# Mutating a minibinder against an L,D-transpeptidase domain

A protein surface that mixes aromatic rings with serines and exposed backbone poses a double problem: a binder must cover the greasy parts without stranding polar groups that would otherwise bond to water. The target here, an L,D-transpeptidase catalytic domain-containing protein from the Microgenomates group, presented such a surface.

Target sequence: MGRKHIYVNLKTQTLSAYYGDELFMETPISSGLWGKTPTGEFTIWIKLRSTTMSGGSGADYYNLPNVPYVMFFSNSKVPASRGFSMHGTYWHNNFGHPMSHGCINMKTTDVAKLYEWANPQTDGNTTHSSKTNPGTKITIYNGS

Starting binder, a helical protein of 78 residues: EEEFEFFHGFAGIVSGMKNPDERFEFMMAFVEYSARDPELREDYRRRLRKAAGKNSRRALRKEFYQIMRELRREEAAQ

Predicted complex (target, then binder):
Amino acid sequence: MGRKHIYVNLKTQTLSAYYGDELFMETPISSGLWGKTPTGEFTIWIKLRSTTMSGGSGADYYNLPNVPYVMFFSNSKVPASRGFSMHGTYWHNNFGHPMSHGCINMKTTDVAKLYEWANPQTDGNTTHSSKTNPGTKITIYNGS
Amino acid sequence: EEEFEFFHGFAGIVSGMKNPDERFEFMMAFVEYSARDPELREDYRRRLRKAAGKNSRRALRKEFYQIMRELRREEAAQ
């Protein structure tokens, strides 16, 4: 059997997940507006089954409680501190079109399946990767 | 812009973690995958361990936020 790999096509706003050559999932997603979602080769460094996501300041402050199935990804050029993730979305339904500040918004039922499938395998609310338990690879690109 | 991305849920994540061991492991993983320079990475991890040894949630959170600020400056320099 092959290895797990997630592909995100920003042009088509589509995610596909493979185990070797076998398709596990293909679904529309919503990425960052104005090209804010980075391209490249990434790995998942931490997964959280549910968390509050907040940020911004002043008029841009936001607080989103109980965001489901959050998977943060990173690479050497876009480190974890940049805060890019795939996660469930209960506040909009506009998948297939860019909507976010850079994160990949997914329909909650789809990301729930992807979350359980993706490495590192989880046994609680929070699971981080390591050298001996690496996260699933993600390729984000602007395809035709 | 950077402050907006830097604080994108990480402050919320830390404040929402009730289990102190889970919170500490999150902070250690965050540093592991955020710091590009191996020497800075080890410095940050050492500082987190020292702060955790004080058995004070406030002390650990303060150190983590200081490290987050230093990481932002490191990232901006690259």
């Amino acid at each position: 059997m092959g290895r797990k790999h997630i592909y995100v096509n920003l042009k088509t706003q589509t995610l596909s997940a493979y185990y070797g050559d076998e398709l596990f999932m293909e679904t529309p997603i919503s990425s960052g507006l104005w090209g804010k979602t980075p391209t490249g080769e990434f790995t998942i460094w931490i997964k959280l089954r549910s968390t509050t996501m907040s940020g911004g300041s002043g008029a841009d402050y936001y607080n989103l409680p109980n965001v489901p199935y959050v998977m943060f990804f990173s690479n050497s050029k876009v480190p974890a501190s940049r805060g890019f993730s795939m996660h469930g979305t209960y506040w909009h339904n506009n998948f297939g079109h860019p909507m976010s500040h850079g994160c990949i918004n997914m329909k909650t039922t789809d990301v729930a399946k992807l979350y359980e499938w993706a490495n590192p395998q989880t046994d609680g609310n929070t699971t981080h990767s390591s050298k001996t338990n690496p996260g699933t690879k993600i390729t984000i690109y602007n395809g035709s | 812009e950077e402050e907006f991305e830097f604080f994108h849920g990480f402050a919320g994540i830390v404040s929402g973690m009730k289990n102190p061991d889970e919170r500490f492991e999150f902070m250690m993983a965050f540093v592991e995958y955020s710091a590009r320079d191996p020497e800075l990475r080890e410095d940050y991890r050492r500082r987190l361990r020292k702060a955790a040894g004080k058995n004070s949630r406030r002390a650990l959170r303060k150190e983590f936020y200081q490290i987050m600020r230093e990481l932002r400056r490191e990232e901006a320099a690259q």

Every structure and binding effect described here was computed, not measured.

At the start, the binder's first helix laid Phe10 and Ile13 against the target's Phe72. Its second helix gathered Phe26, Ala29, Phe30 and Tyr33 around the target's Trp45, while binder residues Ser34 and Glu75 hydrogen-bonded to the target's Ser81. Each design was made from, and compared with, the best sequence so far, called the parent sequence. All mutations were in the binder.

## Design 1: Gly9→Phe and Glu25→Arg

Under Gly9→Phe and Glu25→Arg, predicted binding to the target was better. Gly9, in the first helix, had made a backbone hydrogen bond with the target's Ser54; phenylalanine instead nestled against the target's Met53, Phe72 and Met99. In the second helix, Arg25 lay against the target's His128, which glutamate had only grazed. Covering a hydrophobic patch was a plausible source of the gain, but neither mutation was tested alone. Both were carried forward.

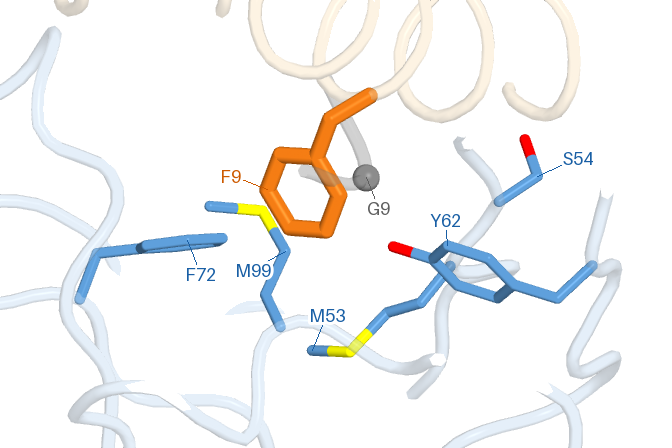
Gly9→Phe beside target Met53, Phe72 and Met99, with the old side chain gray, the new one orange and target residues blue. Here and below, any dashes link polar atoms that lie close in one sampled model; the discussion ignores those that don't recur across predictions.

## Design 2: Phe10→His and Tyr33→Glu

Predicted affinity after Phe10→His and Tyr33→Glu was greatly reduced. His10 hydrogen-bonded to the backbone of the target's Ser81 but lost phenylalanine's contact with nearby Gly83. Glu33 still touched the target's Trp45, yet lacked tyrosine's hydrogen bonds to target Ala80 and Ser129. Placing more polar groups where they must shed water may have cost more than the new bond repaid. The parent sequence stood.

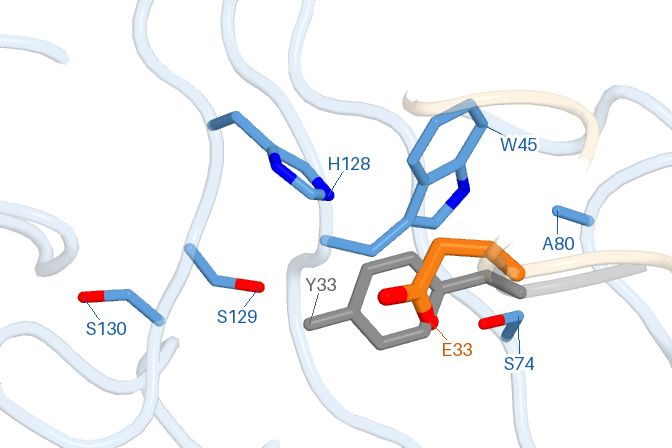
Tyr33→Glu with target Trp45, Ala80 and Ser129.

## Design 3: Glu1→Gln, Phe10→Val and Arg36→Leu

The binder carrying Glu1→Gln, Phe10→Val and Arg36→Leu was predicted to bind far less well than the parent sequence. Position 1 had no lasting target contact either way, and Leu36, in a loop, leaned on the target's Ser76, which arginine had only brushed. Val10 lost the ring's contacts with target Ser81 and Gly83. Short and a poor helix former, valine was the likeliest cause, though not an isolated one. Nothing was kept.

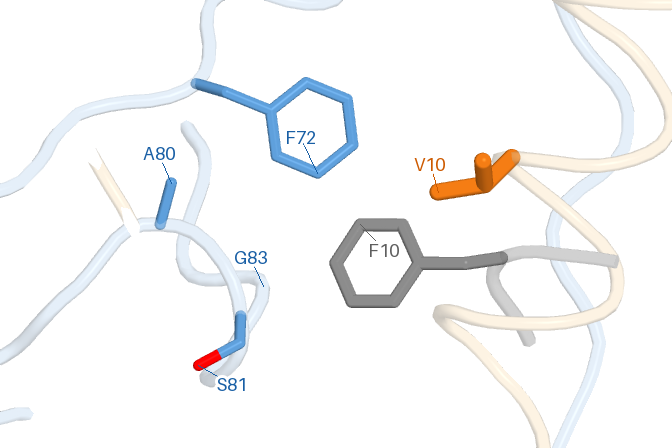
Phe10→Val with target Phe72, Ser81 and Gly83.

## Design 4: Ser34→Ile

Under Ser34→Ile, modelled binding was far worse. Ser34, in the second helix, had hydrogen-bonded to the backbone of the target's Ser81, and the mutant could not be placed reliably on the target. Isoleucine has no hydroxyl and adds branched bulk, so this close approach to the target backbone probably needed a small polar residue. Serine stayed.

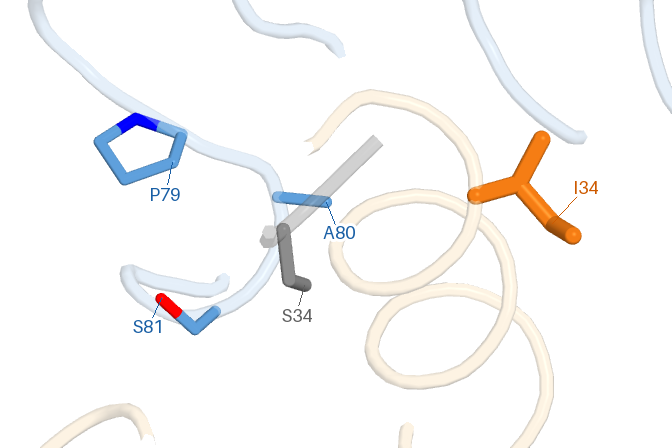
Ser34→Ile laid onto the parent's pose, near target Pro79, Ala80 and Ser81.

## Design 5: Glu5→Arg and Phe9→Arg

Computed affinity after Glu5→Arg and Phe9→Arg was reduced. In the first helix, Arg5 met the target's Gly55 and Gly56 more fully than glutamate had. Arg9 gave up the target's Met53, Phe72 and Met99 for hydrogen bonds to its Tyr62 and the backbone of its Ser54 and Gly83. Such bonds compete with water and may have been a poor trade for hydrophobic burial. Both mutations were dropped.

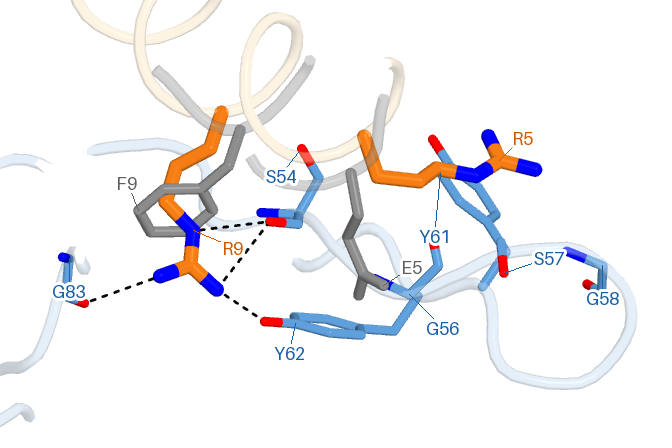
Phe9→Arg and Glu5→Arg with target Ser54, Gly56, Tyr62 and Gly83.

## Design 6: Glu75→Asn

The binder carrying Glu75→Asn fell far short of the parent sequence in predicted binding. Glu75 had reached from the fourth helix to hydrogen-bond with the target's Ser81; with asparagine, no trustworthy bound arrangement emerged. Asparagine is shorter and uncharged, but without a reliable structure the cause of so large a loss remained uncertain. Glutamate was retained.

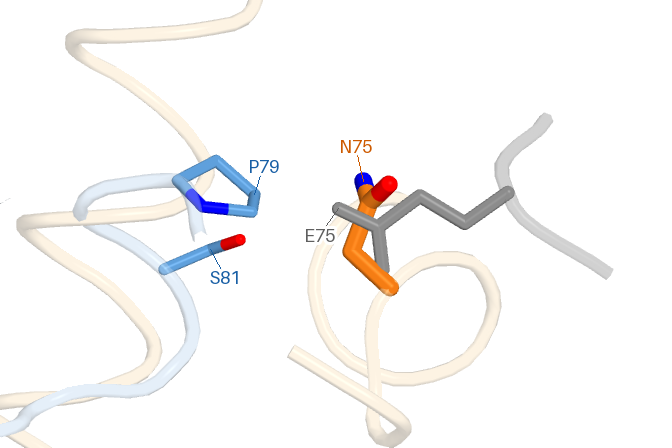
Glu75→Asn laid onto the parent's pose, near target Pro79 and Ser81.

## Design 7: Glu1→Lys and Phe10→Ile

Under Glu1→Lys and Phe10→Ile, binding was predicted to be far worse. Glu1 had made no persistent target contact, whereas Phe10 had rested against target Ser81 and Gly83. The mutant's position on the target was unresolved. If position 10 was responsible, as seemed likely, hydrophobicity alone could not replace a flat ring. The parent sequence remained.

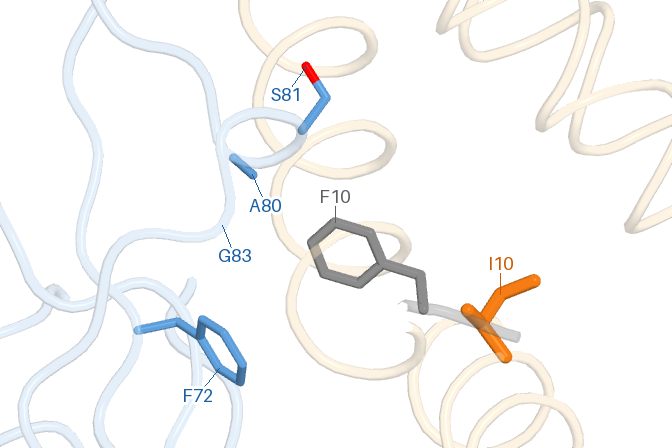
Phe10→Ile laid onto the parent's pose, near target Phe72, Ser81 and Gly83.

## Design 8: Phe6→Met, His8→Arg and Asn19→Thr

Expected affinity after Phe6→Met, His8→Arg and Asn19→Thr was improved. In the first helix, flexible Met6 lay against the target's Arg82, whereas phenylalanine had met its Ser81. Arg8 lost histidine's faint contacts, and loop position 19 stayed clear of the target. Elsewhere, binder Phe10 picked up target Phe72, and binder Arg36 bonded to the backbone of target Lys77. The interface may have settled more comfortably, but no single mutation could be credited. All three entered the parent sequence.

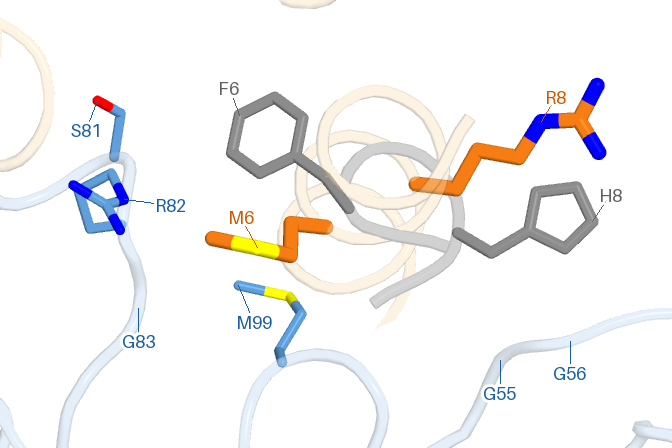
Phe6→Met and His8→Arg with target Gly55, Gly56, Ser81 and Arg82.

## Design 9: Ile13→His, Tyr33→Arg and Arg36→Gly

The binder carrying Ile13→His, Tyr33→Arg and Arg36→Gly greatly underperformed the parent sequence in modelled binding. Ile13 had touched the target's Phe72, Tyr33 had engaged its Trp45, Ala80 and Ser129, and Arg36 had bonded to its backbone at Ser76 and Lys77. The mutant gave no dependable complex, perhaps because nonpolar and polar anchors changed together. It was discarded.

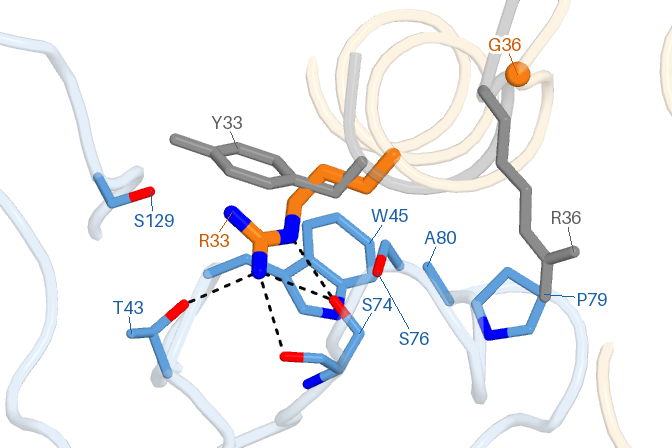
Tyr33→Arg and Arg36→Gly with target Trp45, Ser76, Ala80 and Ser129.

## Design 10: Phe26→Asp and Glu75→Asp

Under Phe26→Asp and Glu75→Asp, computed binding was far worse, and the binder's placement became uncertain. Phe26 had covered the target's Trp45, Ile46 and Leu48, a nonpolar surface ill suited to a carboxylate. Asp75 kept its charge but shortened the side chain that had reached target Ser81. Either change could have contributed, and neither was kept.

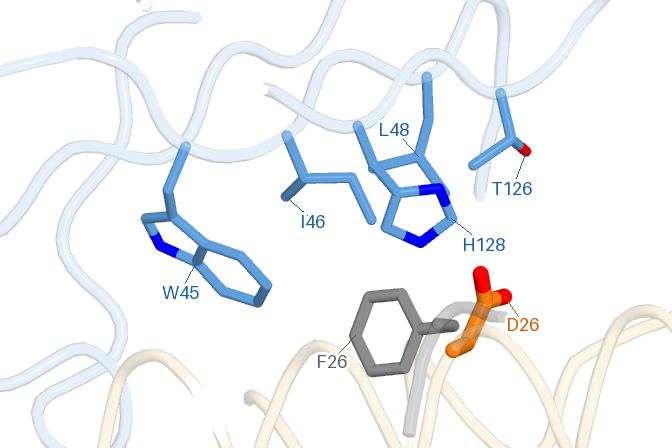
Phe26→Asp with target Trp45, Ile46 and Leu48.

## Design 11: Glu5→Ile, Phe9→Tyr and Ile13→Glu

Predicted affinity after Glu5→Ile, Phe9→Tyr and Ile13→Glu was sharply reduced. The binder shifted, and Ile5 exchanged glutamate's contact with target Gly56 for glancing ones. Tyr9 lost the target's Met53 and Phe72, and Glu13 also left Phe72. A hydroxyl and a charge may have been unwelcome at this greasy patch, although the shift obscured their separate effects. The parent sequence stood.

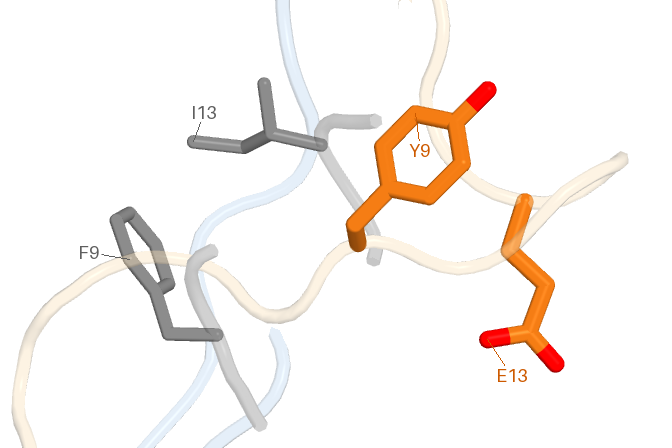
Phe9→Tyr and Ile13→Glu, with the old binder laid onto the new pose and no target residue close enough to draw.

## Design 12: Phe10→Tyr, Tyr33→Ile and Arg36→His

The binder carrying Phe10→Tyr, Tyr33→Ile and Arg36→His was expected to bind much more weakly than the parent sequence. Tyr10 bonded to the backbone of the target's Ala80 but left its Phe72 and Gly83. Ile33 kept target Trp45 without tyrosine's hydrogen bonds, and His36 lost arginine's bonds to the target backbone. Binder Ser34 also lost its bond to target Ser81. Together these losses probably outweighed the new bond, and the design was set aside.

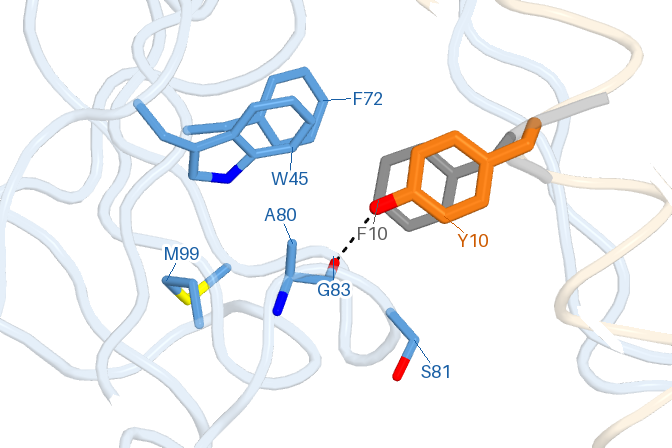
Phe10→Tyr with target Phe72, Ala80, Ser81 and Gly83.

## Design 13: Ala29→Arg and Glu75→Gln

Under Ala29→Arg and Glu75→Gln, predicted binding was worse. Arg29 touched the target's Trp45 and His128 as alanine had, and Gln75 preserved the hydrogen bond to target Ser81, so the local contacts explained little. Binder Phe10 slipped from target Phe72, hinting that arginine's bulk may have disturbed the fit. Neither mutation was carried forward.

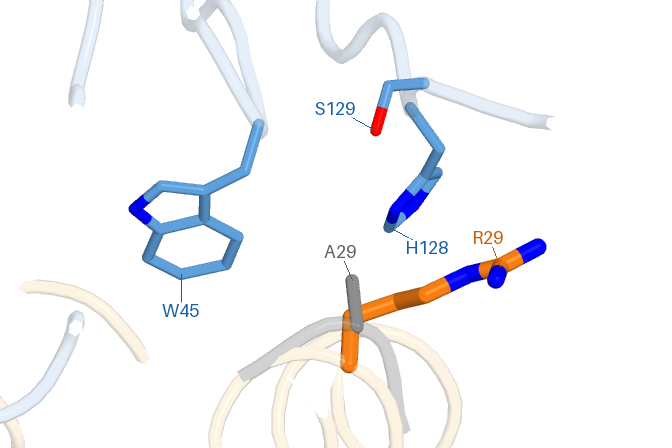
Ala29→Arg with target Trp45, His128 and Ser129.

## Design 14: Ala29→Ser

Modelled affinity after Ala29→Ser was improved. Serine stayed against the target's Trp45 and added a hydrogen bond to its His128. The gain belonged to this mutation alone, and came even though binder Glu22 and Tyr33 lost their bonds to target Thr126 and Ser129, respectively. Serine apparently supplied a polar partner for histidine while remaining small enough to fit. This became the parent sequence.

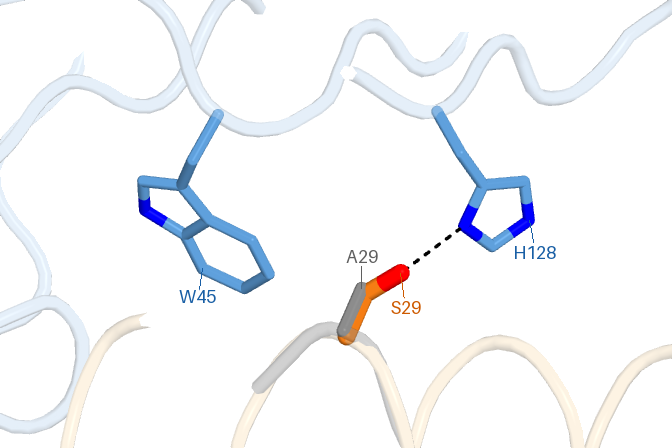
Ala29→Ser with target Trp45 and His128.

## Design 15: Met17→Leu, Tyr33→Arg and Glu75→Gly

The binder carrying Met17→Leu, Tyr33→Arg and Glu75→Gly underperformed the parent sequence in predicted binding. Loop position 17 still only skimmed the target, and Gly75 lost what had become a faint contact. Arg33 kept target Trp45 and Ala80, but traded the target's Ser129 and Ser130 for hydrogen bonds to its Thr43 and Ser74. Losing the aromatic ring or loosening a helix with glycine could each have offset those bonds. None was retained.

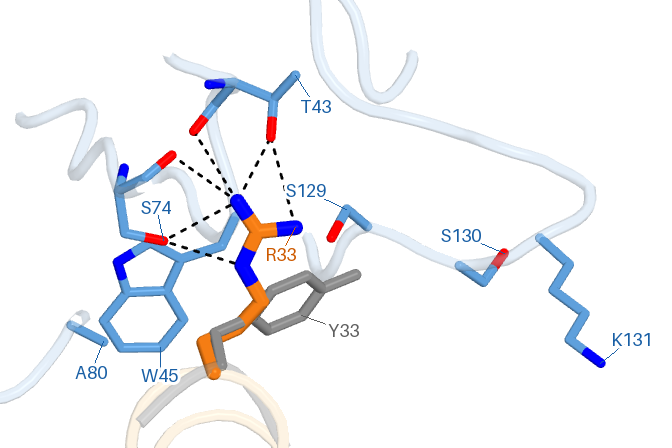
Tyr33→Arg with target Thr43, Trp45, Ser74 and Ala80.

## Design 16: Ile13→Val and Glu75→Leu

Under Ile13→Val and Glu75→Leu, computed binding was essentially unaffected. The shorter Val13 no longer reached the target's Phe72, while Leu75 gained a nonpolar contact with its Pro79. The effects may have been small or may have cancelled. Despite the result with asparagine in design 6, glutamate at position 75 was evidently replaceable in this setting. The parent sequence was kept.

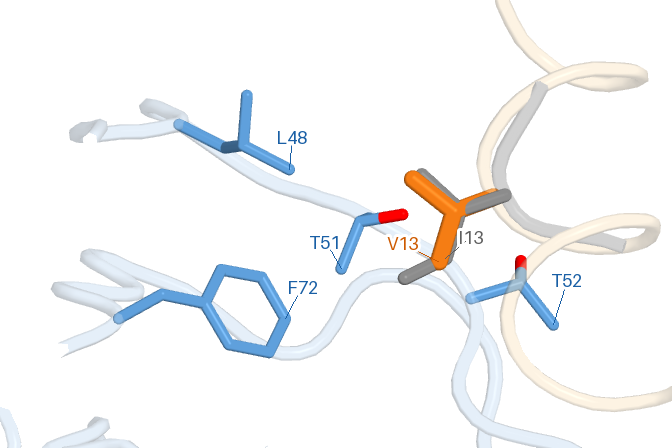
Ile13→Val with target Leu48, Thr51, Thr52 and Phe72.

## Design 17: Ala35→Ser

Predicted affinity after Ala35→Ser was about the same. Neither residue at this loop position held a lasting contact with the target, so the added hydroxyl presumably had no partner to gain there. The mutation was not adopted.

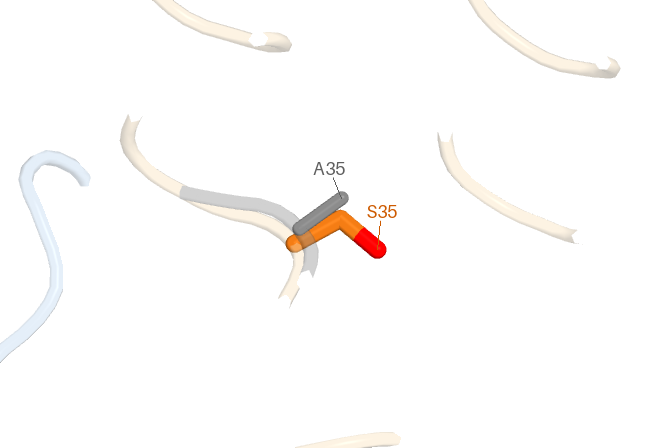
Ala35→Ser, with no target residue close enough to draw.

## The resulting binder

Design 14 was the best overall, with far better predicted binding than the start. It carried Phe6→Met, His8→Arg, Gly9→Phe, Asn19→Thr, Glu25→Arg and Ala29→Ser, and its interface was modelled with confidence.

Final sequence: EEEFEMFRFFAGIVSGMKTPDERFRFMMSFVEYSARDPELREDYRRRLRKAAGKNSRRALRKEFYQIMRELRREEAAQ

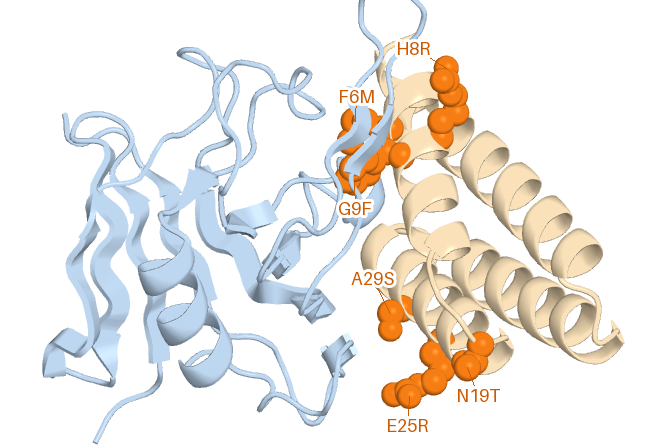
The whole final complex, with the target pale blue, the binder pale orange and side chains that differ from the start as orange spheres.

## What this target wants from a binder

The predictions favored hydrophobic cover over two neighboring patches. From the binder's first helix, Phe9 met the target's Met53, Phe72 and Met99, with binder Ile13 also against Phe72. From the second, Phe26, Phe30 and Tyr33 surrounded the target's Trp45, though Phe30 was never varied. Binder position 10, against target Ser81 and Gly83, appeared to need phenylalanine: every design replacing it fared far worse, albeit always alongside other mutations.

Around these rings, the predictions favored small polar residues with a partner in reach: binder Ser29 for target His128, and binder Ser34 for the backbone of target Ser81. In the best design, long arginines at binder positions 8, 25 and 36 reached the target's Gly56, His128 and Ser76–Lys77 loop, respectively, although their individual worth was not established.

The changes to avoid, as far as these mostly combined mutations showed, were charge at binder positions 9, 13 and 26, loss of the ring at 33, and bulk at 34 and perhaps 29. Position 75 seemed to depend on both the substitute and the surrounding sequence. A new hydrogen bond was favored when it preserved the local nonpolar fit, while designs that gave up an aromatic contact as they gained one were predicted to bind less well.